Side-chain changes in a minibinder against glyoxylate reductase from Halobacteria

Target sequence, possibly a single domain of the enzyme: MRVLVTDPIADAGIERLRAAGHEVVTAYDAAGTALLDAVADADGLIVRSGTDVTEELFAAAPDLQIVGRAGIGVDNIDIDAATDHGVIVANAPEGTSAQLPNTPLE

Starting binder sequence: DEDFFKDLFILPLEGFSKEILEIILVVLEEVEEESEGYGIGPLEIYLKNGKRIVFEFNDEELEELIEALREKIESQ

A model of the two together, with the target as the first chain:
Amino acid sequence: MRVLVTDPIADAGIERLRAAGHEVVTAYDAAGTALLDAVADADGLIVRSGTDVTEELFAAAPDLQIVGRAGIGVDNIDIDAATDHGVIVANAPEGTSAQLPNTPLE
Amino acid sequence: DEDFFKDLFILPLEGFSKEILEIILVVLEEVEEESEGYGIGPLEIYLKNGKRIVFEFNDEELEELIEALREKIESQ
């Protein structure tokens, strides 16, 4: 697959995809028209909270099969648009967002 | 009992290609790498037909789900 990663993830995840034979493109600064251009040839998209996955994005990415989000919730992803365009959305929340490292001792 | 638990997670994923499973695996590994045993939310998969699959798990079960995905990918 051609996989676009628009928000930073661990290098190990990128290396896993490349070792599996995927072409991985990282575009952490992509927004607006640059994002739409980068996603045009993508078969997969990996995001966190920094990328808005909109109807406009799905329309610009006719070959897109899956969006993976590492983070709590899917607020940045238009699920109805994903369904209309036949795109799978997989979301696994980050454990660190449930961690309160500065929580006062009780 | 571990094989039974893995089968429960994999059965809903039977229709997915190896490539799709690899994306799901990377997302789960990202979460596992950052988890230190605090509330991990479910894996949610929104299907092409508008249905949603939800896998509830604790920290130990997350590790087993990841292993089950690795095994399924390798078997393809």
């Amino acid at each position: 697959m051609r996989v676009l990663v628009t928000d930073p993830i661990a290098d190990a995840g990128i290396e896993r995809l490349r070792a599996a034979g995927h072409e991985v493109v990282t575009a952490y600064d992509a927004a607006g028209t640059a994002l739409l251009d980068a996603v045009a040839d993508a078969d997969g998209l990996i995001v966190r909270s920094g990328t808005d996955v909109t109807e406009e994005l799905f329309a610009a990415a006719p070959d897109l099969q899956i969006v993976g989000r590492a983070g709590i919730g899917v607020d940045n992803i238009d699920i109805d648009a994903a369904t209309d365009h036949g795109v799978i959305v997989a979301n696994a929340p980050e454990g660190t967002s449930a961690q309160l490292p500065n929580t006062p001792l009780e | 009992d571990e094989d039974f638990f893995k089968d429960l997670f994999i059965l809903p994923l039977e229709g997915f290609s190896k490539e799709i499973l690899e994306i799901i695996l990377v997302v789960l590994e990202e979460v596992e790498e950052e988890s230190e045993g605090y509330g991990i939310g479910p894996l949610e998969i929104y299907l092409k037909n508008g249905k949603r699959i939800v896998f509830e798990f604790n920290d130990e079960e997350l590790e087993e789900l990841i292993e089950a995905l690795r095994e399924k990918i390798e078997s393809q």

All structures were computed, and every effect on binding is a prediction drawn from them, not a measurement.

The predicted affinity of the E19S+E44N+Y46H variant came out even with that of the starting design, which remained the running best. Binder His46 kept the tyrosine's backbone hydrogen bond to target Val89, and traded packing on Val74 for a hydrogen bond to Asn91. Binder Asn44 added contact with target Pro93, while the short Ser19 no longer reached target His22. Gains and losses may have cancelled.

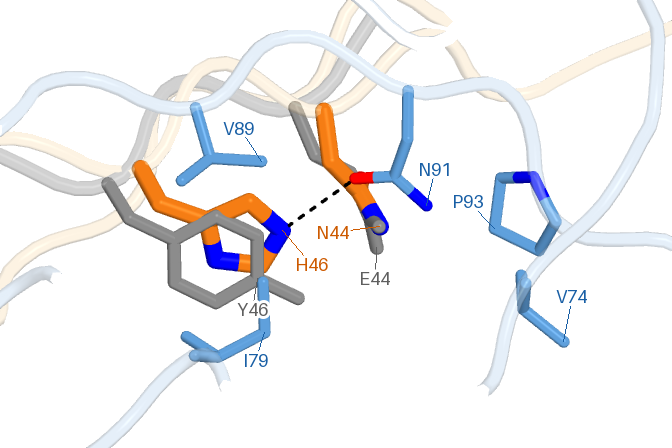
Y46H and E44N near target Val74, Ile79, Val89, Asn91 and Pro93, with old side chains gray, new ones orange and target residues blue. Throughout, dashed lines are the polar contacts of just the one model drawn; a bond that most other predictions lack is treated as absent in the text.

With E22S+E34R+P42G in place, the target was predicted to be engaged about as well as by the running best. Binder Glu34 had formed a salt bridge with target Arg48 while lying near Glu94. Arginine reversed this arrangement, pairing with Glu94 and facing a like charge at Arg48, which also lost its bridge to binder Glu30. Binder Ser22 preserved the hydrogen bond to target His22.

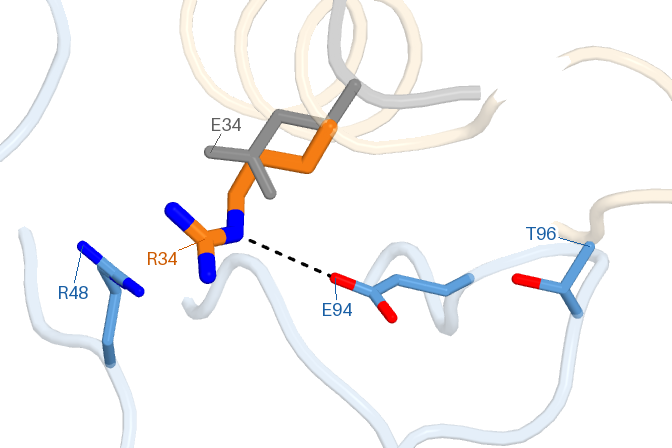
E34R with target Arg48, Glu94 and Thr96.

Against the running best, I20V+S35A+Y46W likely tied on binding. Binder Trp46 reproduced the tyrosine's contacts with target Val74, Ile79 and Val89, so the larger ring found no new partner. Binder Val20 stayed on target Ile66 and exchanged Gln65 for Ile88, and position 35 remained marginal to the interface.

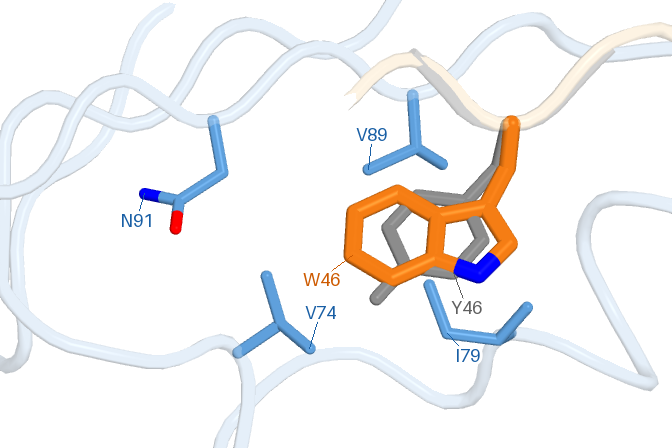
Y46W with target Val74, Ile79, Val89 and Asn91.

E32N+G39K+I53L had no appreciable effect on predicted binding. Binder positions 32 and 53 made no lasting contact with the target before or after. Lys39, in a binder loop, came to rest against target Gly95, apparently to little benefit.

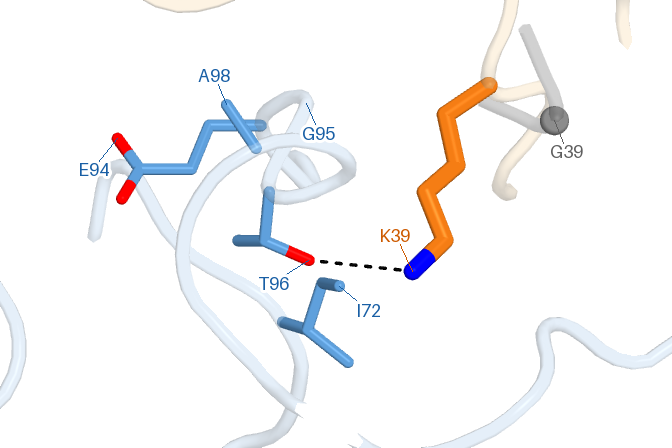
G39K with target Ile72, Glu94, Gly95, Thr96 and Ala98.

The V27T+I40F+L43I variant was likely on par with the running best. Binder Thr27, similar in shape to valine, still lay on target Gly68 and Ala70 and touched Arg69 instead of Ala92. Binder Phe40 gained a backbone hydrogen bond to target Glu94, and binder Ile43 met target Pro93, but these additions were not carried forward.

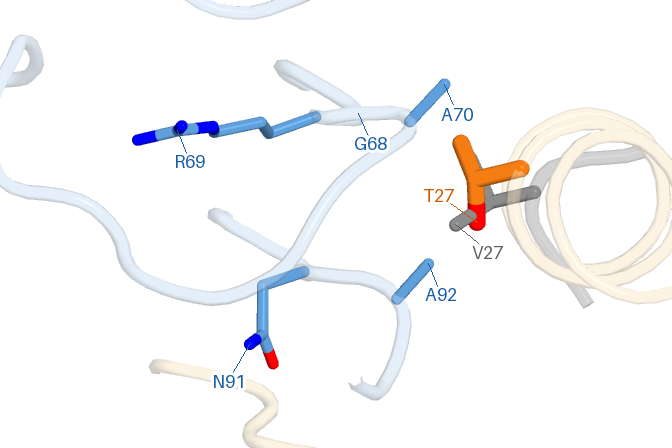
V27T with target Gly68, Arg69, Ala70, Asn91 and Ala92.

Carrying E19Y+V31E+E44A, the binder was expected to bind much as before. Its Tyr19 covered target Met1 and His22, as the glutamate had. Binder Glu31 kept contact with target Ala92 but lost Pro93 and Glu94. Binder Ala44 touched target Pro93 and retained the hydrogen bond to Asn91, a backbone link that needs no particular side chain.

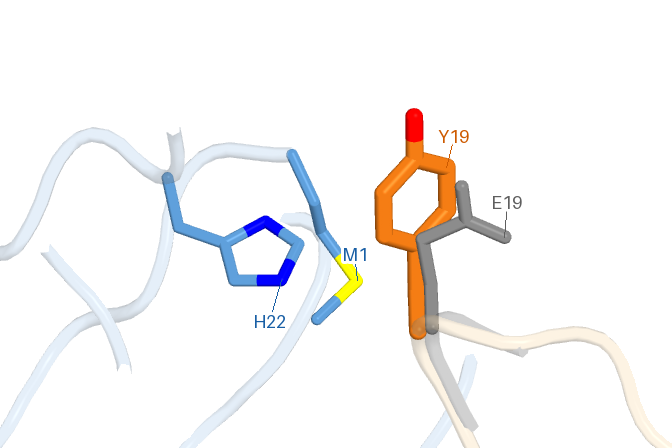
E19Y with target Met1 and His22.

The predicted affinity of L25W+L43P+G50K came out behind the running best. Binder Trp25 lay against target Arg16, as leucine had, and binder Lys50 gained contact with target Thr83. Pro43, like the leucine before it, only grazed target Asn91 and Ala92. Proline lacks an amide hydrogen and may have strained the binder strand that pairs with the target, although the contacts did not single out a cause.

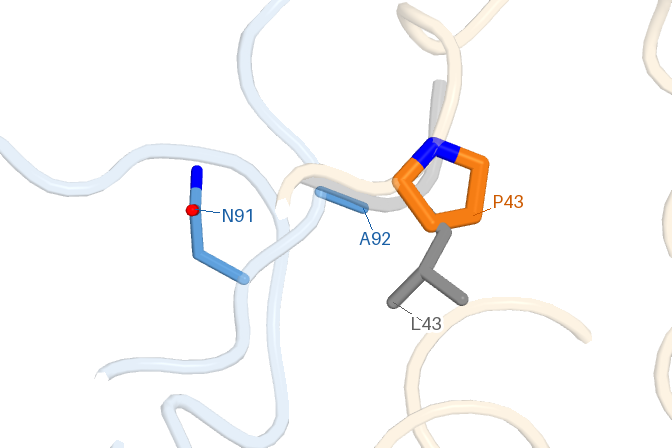
L43P with target Asn91 and Ala92.

With F16L+E44Y+R70Y in place, the modeled binder engaged the target about as well as the running best did. Binder Tyr70 replaced a like-charge approach to target Arg16 with packing and a hydrogen bond, and binder Tyr44 reached target Pro93. The smaller Leu16, however, largely withdrew from target Ile88, and binder Leu25 and Glu29 stopped packing against target Arg16, which may have offset the gains.

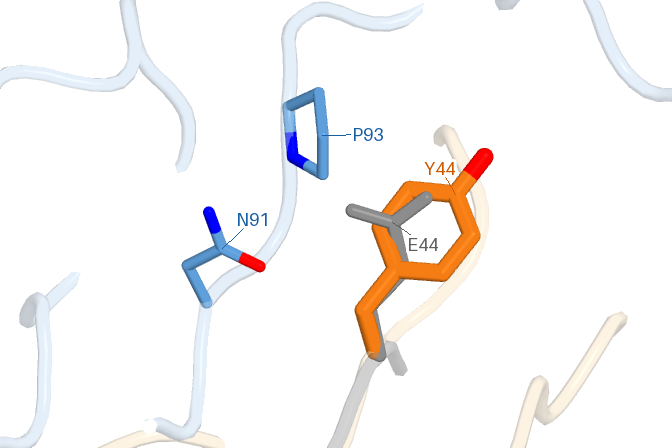
E44Y with target Asn91 and Pro93.

Against the running best, E22L+V27D+I45D likely lost on binding by a wide margin. No reliable bound arrangement emerged, so only the former contacts offered clues. Leucine at binder position 22 could not supply the side-chain hydrogen bond to target His22. Asp27 put a charge where valine had fitted against target Gly68, Ala70 and Ala92, plausibly a costly burial. Binder Ile45 had scarcely met the target, but may have supported the binder's own fold.

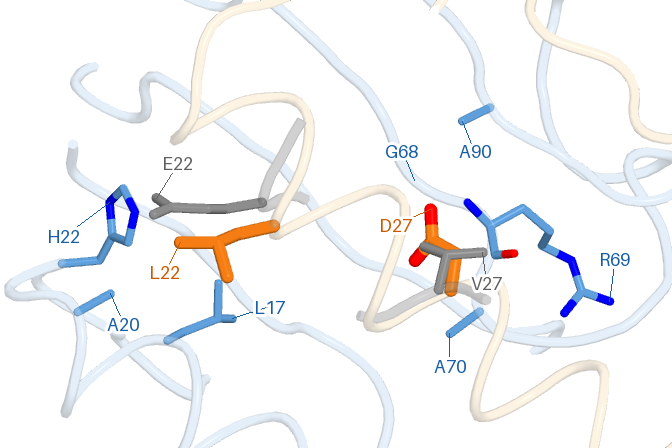
V27D and E22L with target Leu17, Ala20, His22, Gly68, Arg69, Ala70 and Ala90.

I20D+L43F+Y46H was favorable for predicted binding and became the running best. Binder Phe43 lay across target Ala90, Asn91 and Ala92, a stretch that leucine had hardly reached. Binder His46 again exchanged target Val74 for a hydrogen bond to Asn91, and binder Asp20 kept target Ile66 but lost Gln65. Elsewhere, binder Ile24 met target Ile66, and binder Val31 and Glu34 met target Gly71. Since His46 had already appeared in a tied variant, the added phenyl packing was a plausible source of the gain, though it was not isolated.

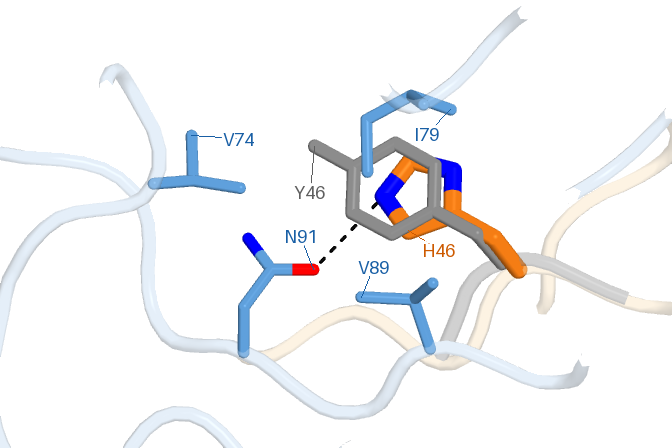
Y46H with target Val74, Ile79, Val89 and Asn91.

The F16Y+E34K+E44M variant was likely far looser than the running best. Binder Glu34 had bridged to target Arg48, packed against Gly71 and Ile72, and hydrogen-bonded to the Ile72 backbone. Lysine lost all of this and set a positive charge beside Arg48. The earlier Arg34 had found a compensating salt bridge with target Glu94, and its absence here may explain the difference. Binder Met44 also gave up a hydrogen bond to target Asn91 while keeping the backbone pairing, and binder Tyr16 stayed on target Ile88.

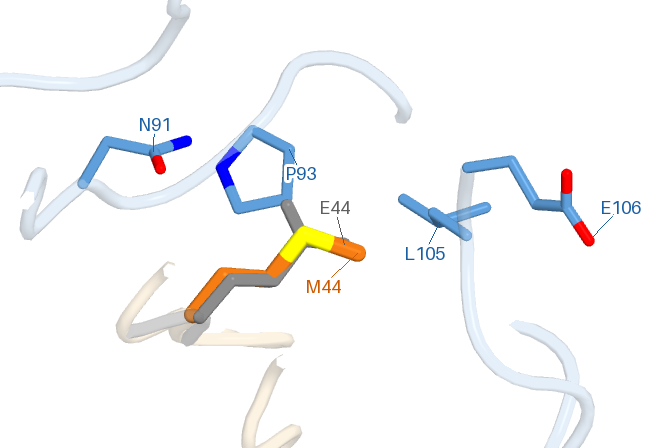
E44M with target Asn91, Pro93, Leu105 and Glu106.

Carrying E30L+E34A+E44L, the binder was predicted to bind much less readily, and it could not be placed on the target with confidence. Binder Glu30 and Glu34 had both formed salt bridges with target Arg48, and had hydrogen-bonded to the target backbone at Ala10 and Ile72, respectively. Leucine and alanine side chains can do neither, so the loss of this polar anchor seemed the likeliest cause.

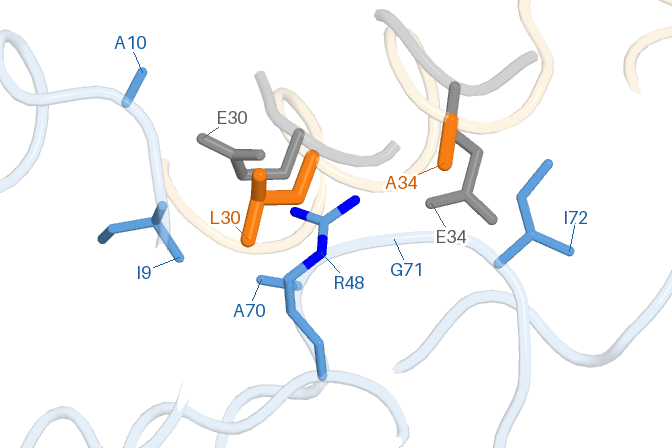
E30L and E34A, overlaid on the earlier design's pose, with target Ile9, Ala10, Arg48, Ala70, Gly71 and Ile72.

The predicted affinity of F43I+I45Y+N49L came out far behind the running best, again without a dependable model of the complex. The binder lost the ring that had covered target Ala90 to Ala92, but Ile43 had been tolerated earlier, so this was probably not the whole explanation. Binder positions 45 and 49 had made only glancing contact with the target. A bulky Tyr45 may have disturbed the binder's strand or core.

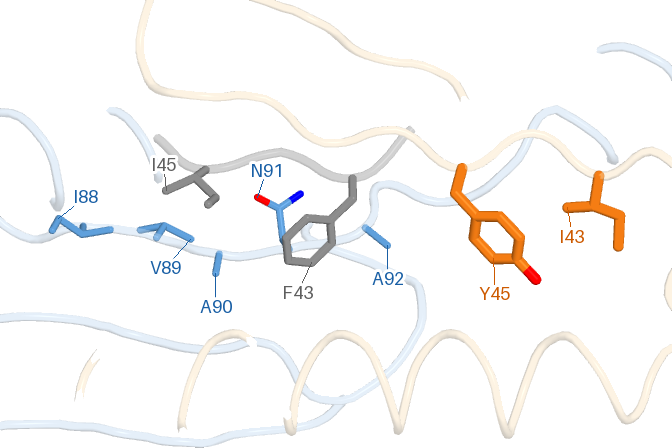
F43I and I45Y, overlaid on the earlier design's pose, with target Ile88, Val89, Ala90, Asn91 and Ala92.

With E19S+E32L+G41I in place, the target was predicted to be engaged better, and this variant became the running best. Binder Ser19 kept target Met1 and lost His22, as it had in an earlier tie. Leu32 and Ile41, like the residues they replaced, had no persistent target partner, but binder Tyr38 newly packed against target Ile72. The contacts did little to explain the gain, which may have come from steadying the binder around that loop.

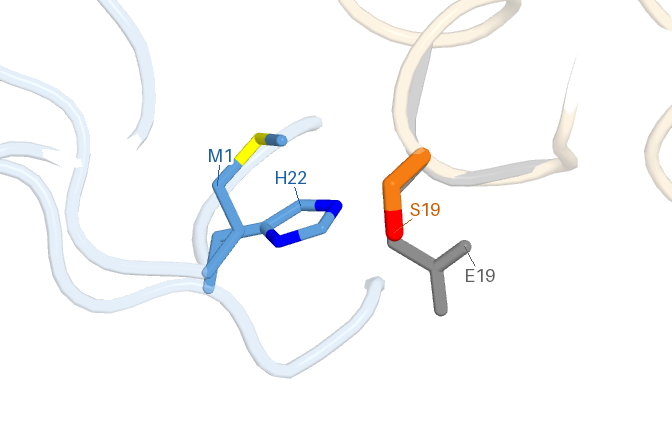
E19S with target Met1 and His22.

Against the running best, L25E+V27F+F43W likely lost on binding. Binder Glu25 replaced packing on target Arg16 with a salt bridge. Binder Phe27 left target Gly68 and reached Ala90 and Asn91, while binder Trp43 lost those same two residues and kept only Ala92. The two enlarged side chains may have competed for one patch, and binder Pro42 also came away from target Pro93.

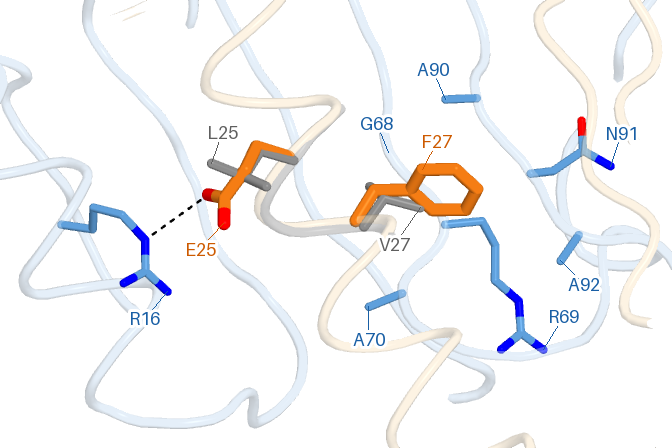
V27F and L25E with target Arg16, Gly68, Arg69, Ala70, Ala90, Asn91 and Ala92.

E22Y+L25F+Y38F was unfavorable for predicted binding. Binder Tyr22 packed against target Leu17, Ala20 and His22 but lacked the glutamate's hydrogen bond to His22, and binder Ile23 lost contact with target Leu17. Binder Phe25 and Phe38 kept their predecessors' target partners, Arg16 and Ile72. The new ring at position 22 may have been a poor exchange for the polar contact.

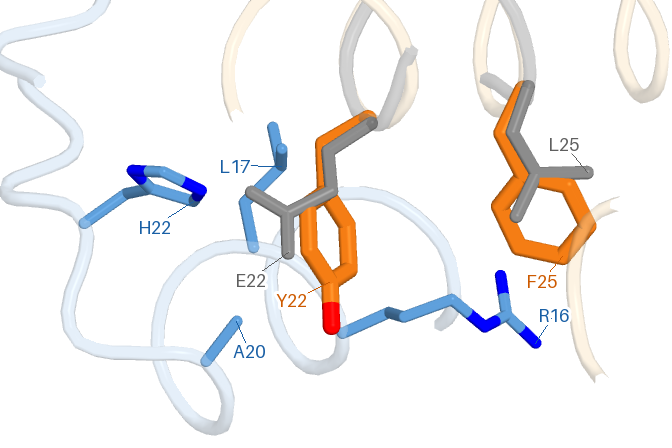
E22Y and L25F with target Arg16, Leu17, Ala20 and His22.

The E44N+N49D+D59Y variant was likely on par with the running best and was not kept. Binder Asn44 held the backbone link to target Asn91 but lost Pro93, and binder Tyr38 left target Ile72, suggesting that neither packing contact was essential. Binder position 49 still only brushed target Thr83, and position 59 stayed clear of the interface.

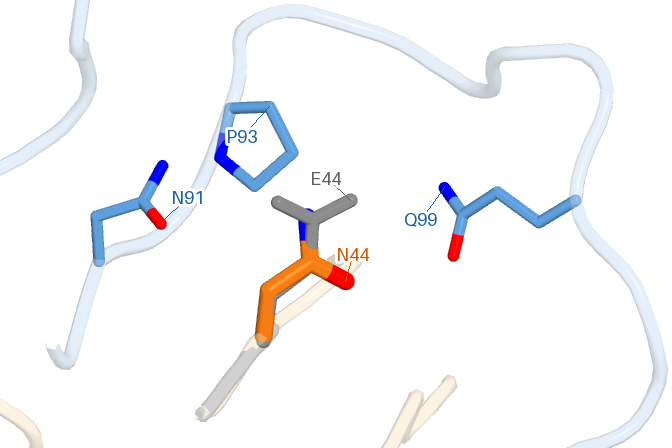
E44N with target Asn91, Pro93 and Gln99.

The best design overall carried E19S+I20D+E32L+G41I+L43F+Y46H, had a confidently modeled interface, and was predicted to bind better than the starting design.

Its sequence was: DEDFFKDLFILPLEGFSKSDLEIILVVLEEVLEESEGYGIIPFEIHLKNGKRIVFEFNDEELEELIEALREKIESQ

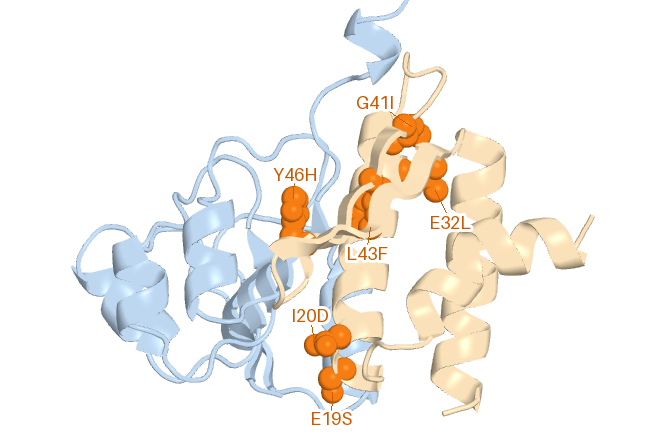
The whole final complex, with the target pale blue, the binder pale orange and side chains that differ from the start as orange spheres.

The predictions favored a binder that met this target with a helix and an adjacent strand. On the helix, binder Ile23 and Val26 supplied nonpolar packing around target Leu17 and Ile46, and position 27 suited a small uncharged residue, valine or threonine, against target Gly68. Binder Glu30 and Glu34 provided an acidic pair for target Arg48, with Glu29 bridging to target Arg16. Glutamate or serine at binder position 22 maintained the hydrogen bond to target His22. On the strand, binder positions 44 and 46 paired through their backbones with target Asn91 and Val89. Position 44 accepted varied side chains and position 46 accepted each aromatic ring tried, with histidine adding a hydrogen bond to target Asn91. Phenylalanine at binder position 43 gave the broadest coverage of target Ala90 to Ala92.

The predictions disfavored variants that removed both binder glutamates at target Arg48, placed an uncompensated positive charge there, put aspartate or a large ring at binder position 27, or put proline or tryptophan at 43. Variants that replaced binder Leu25 or Ile45, or lost the hydrogen bond from position 22, also fared worse. Because the changes always came in groups, each of these single-position preferences remained an inference.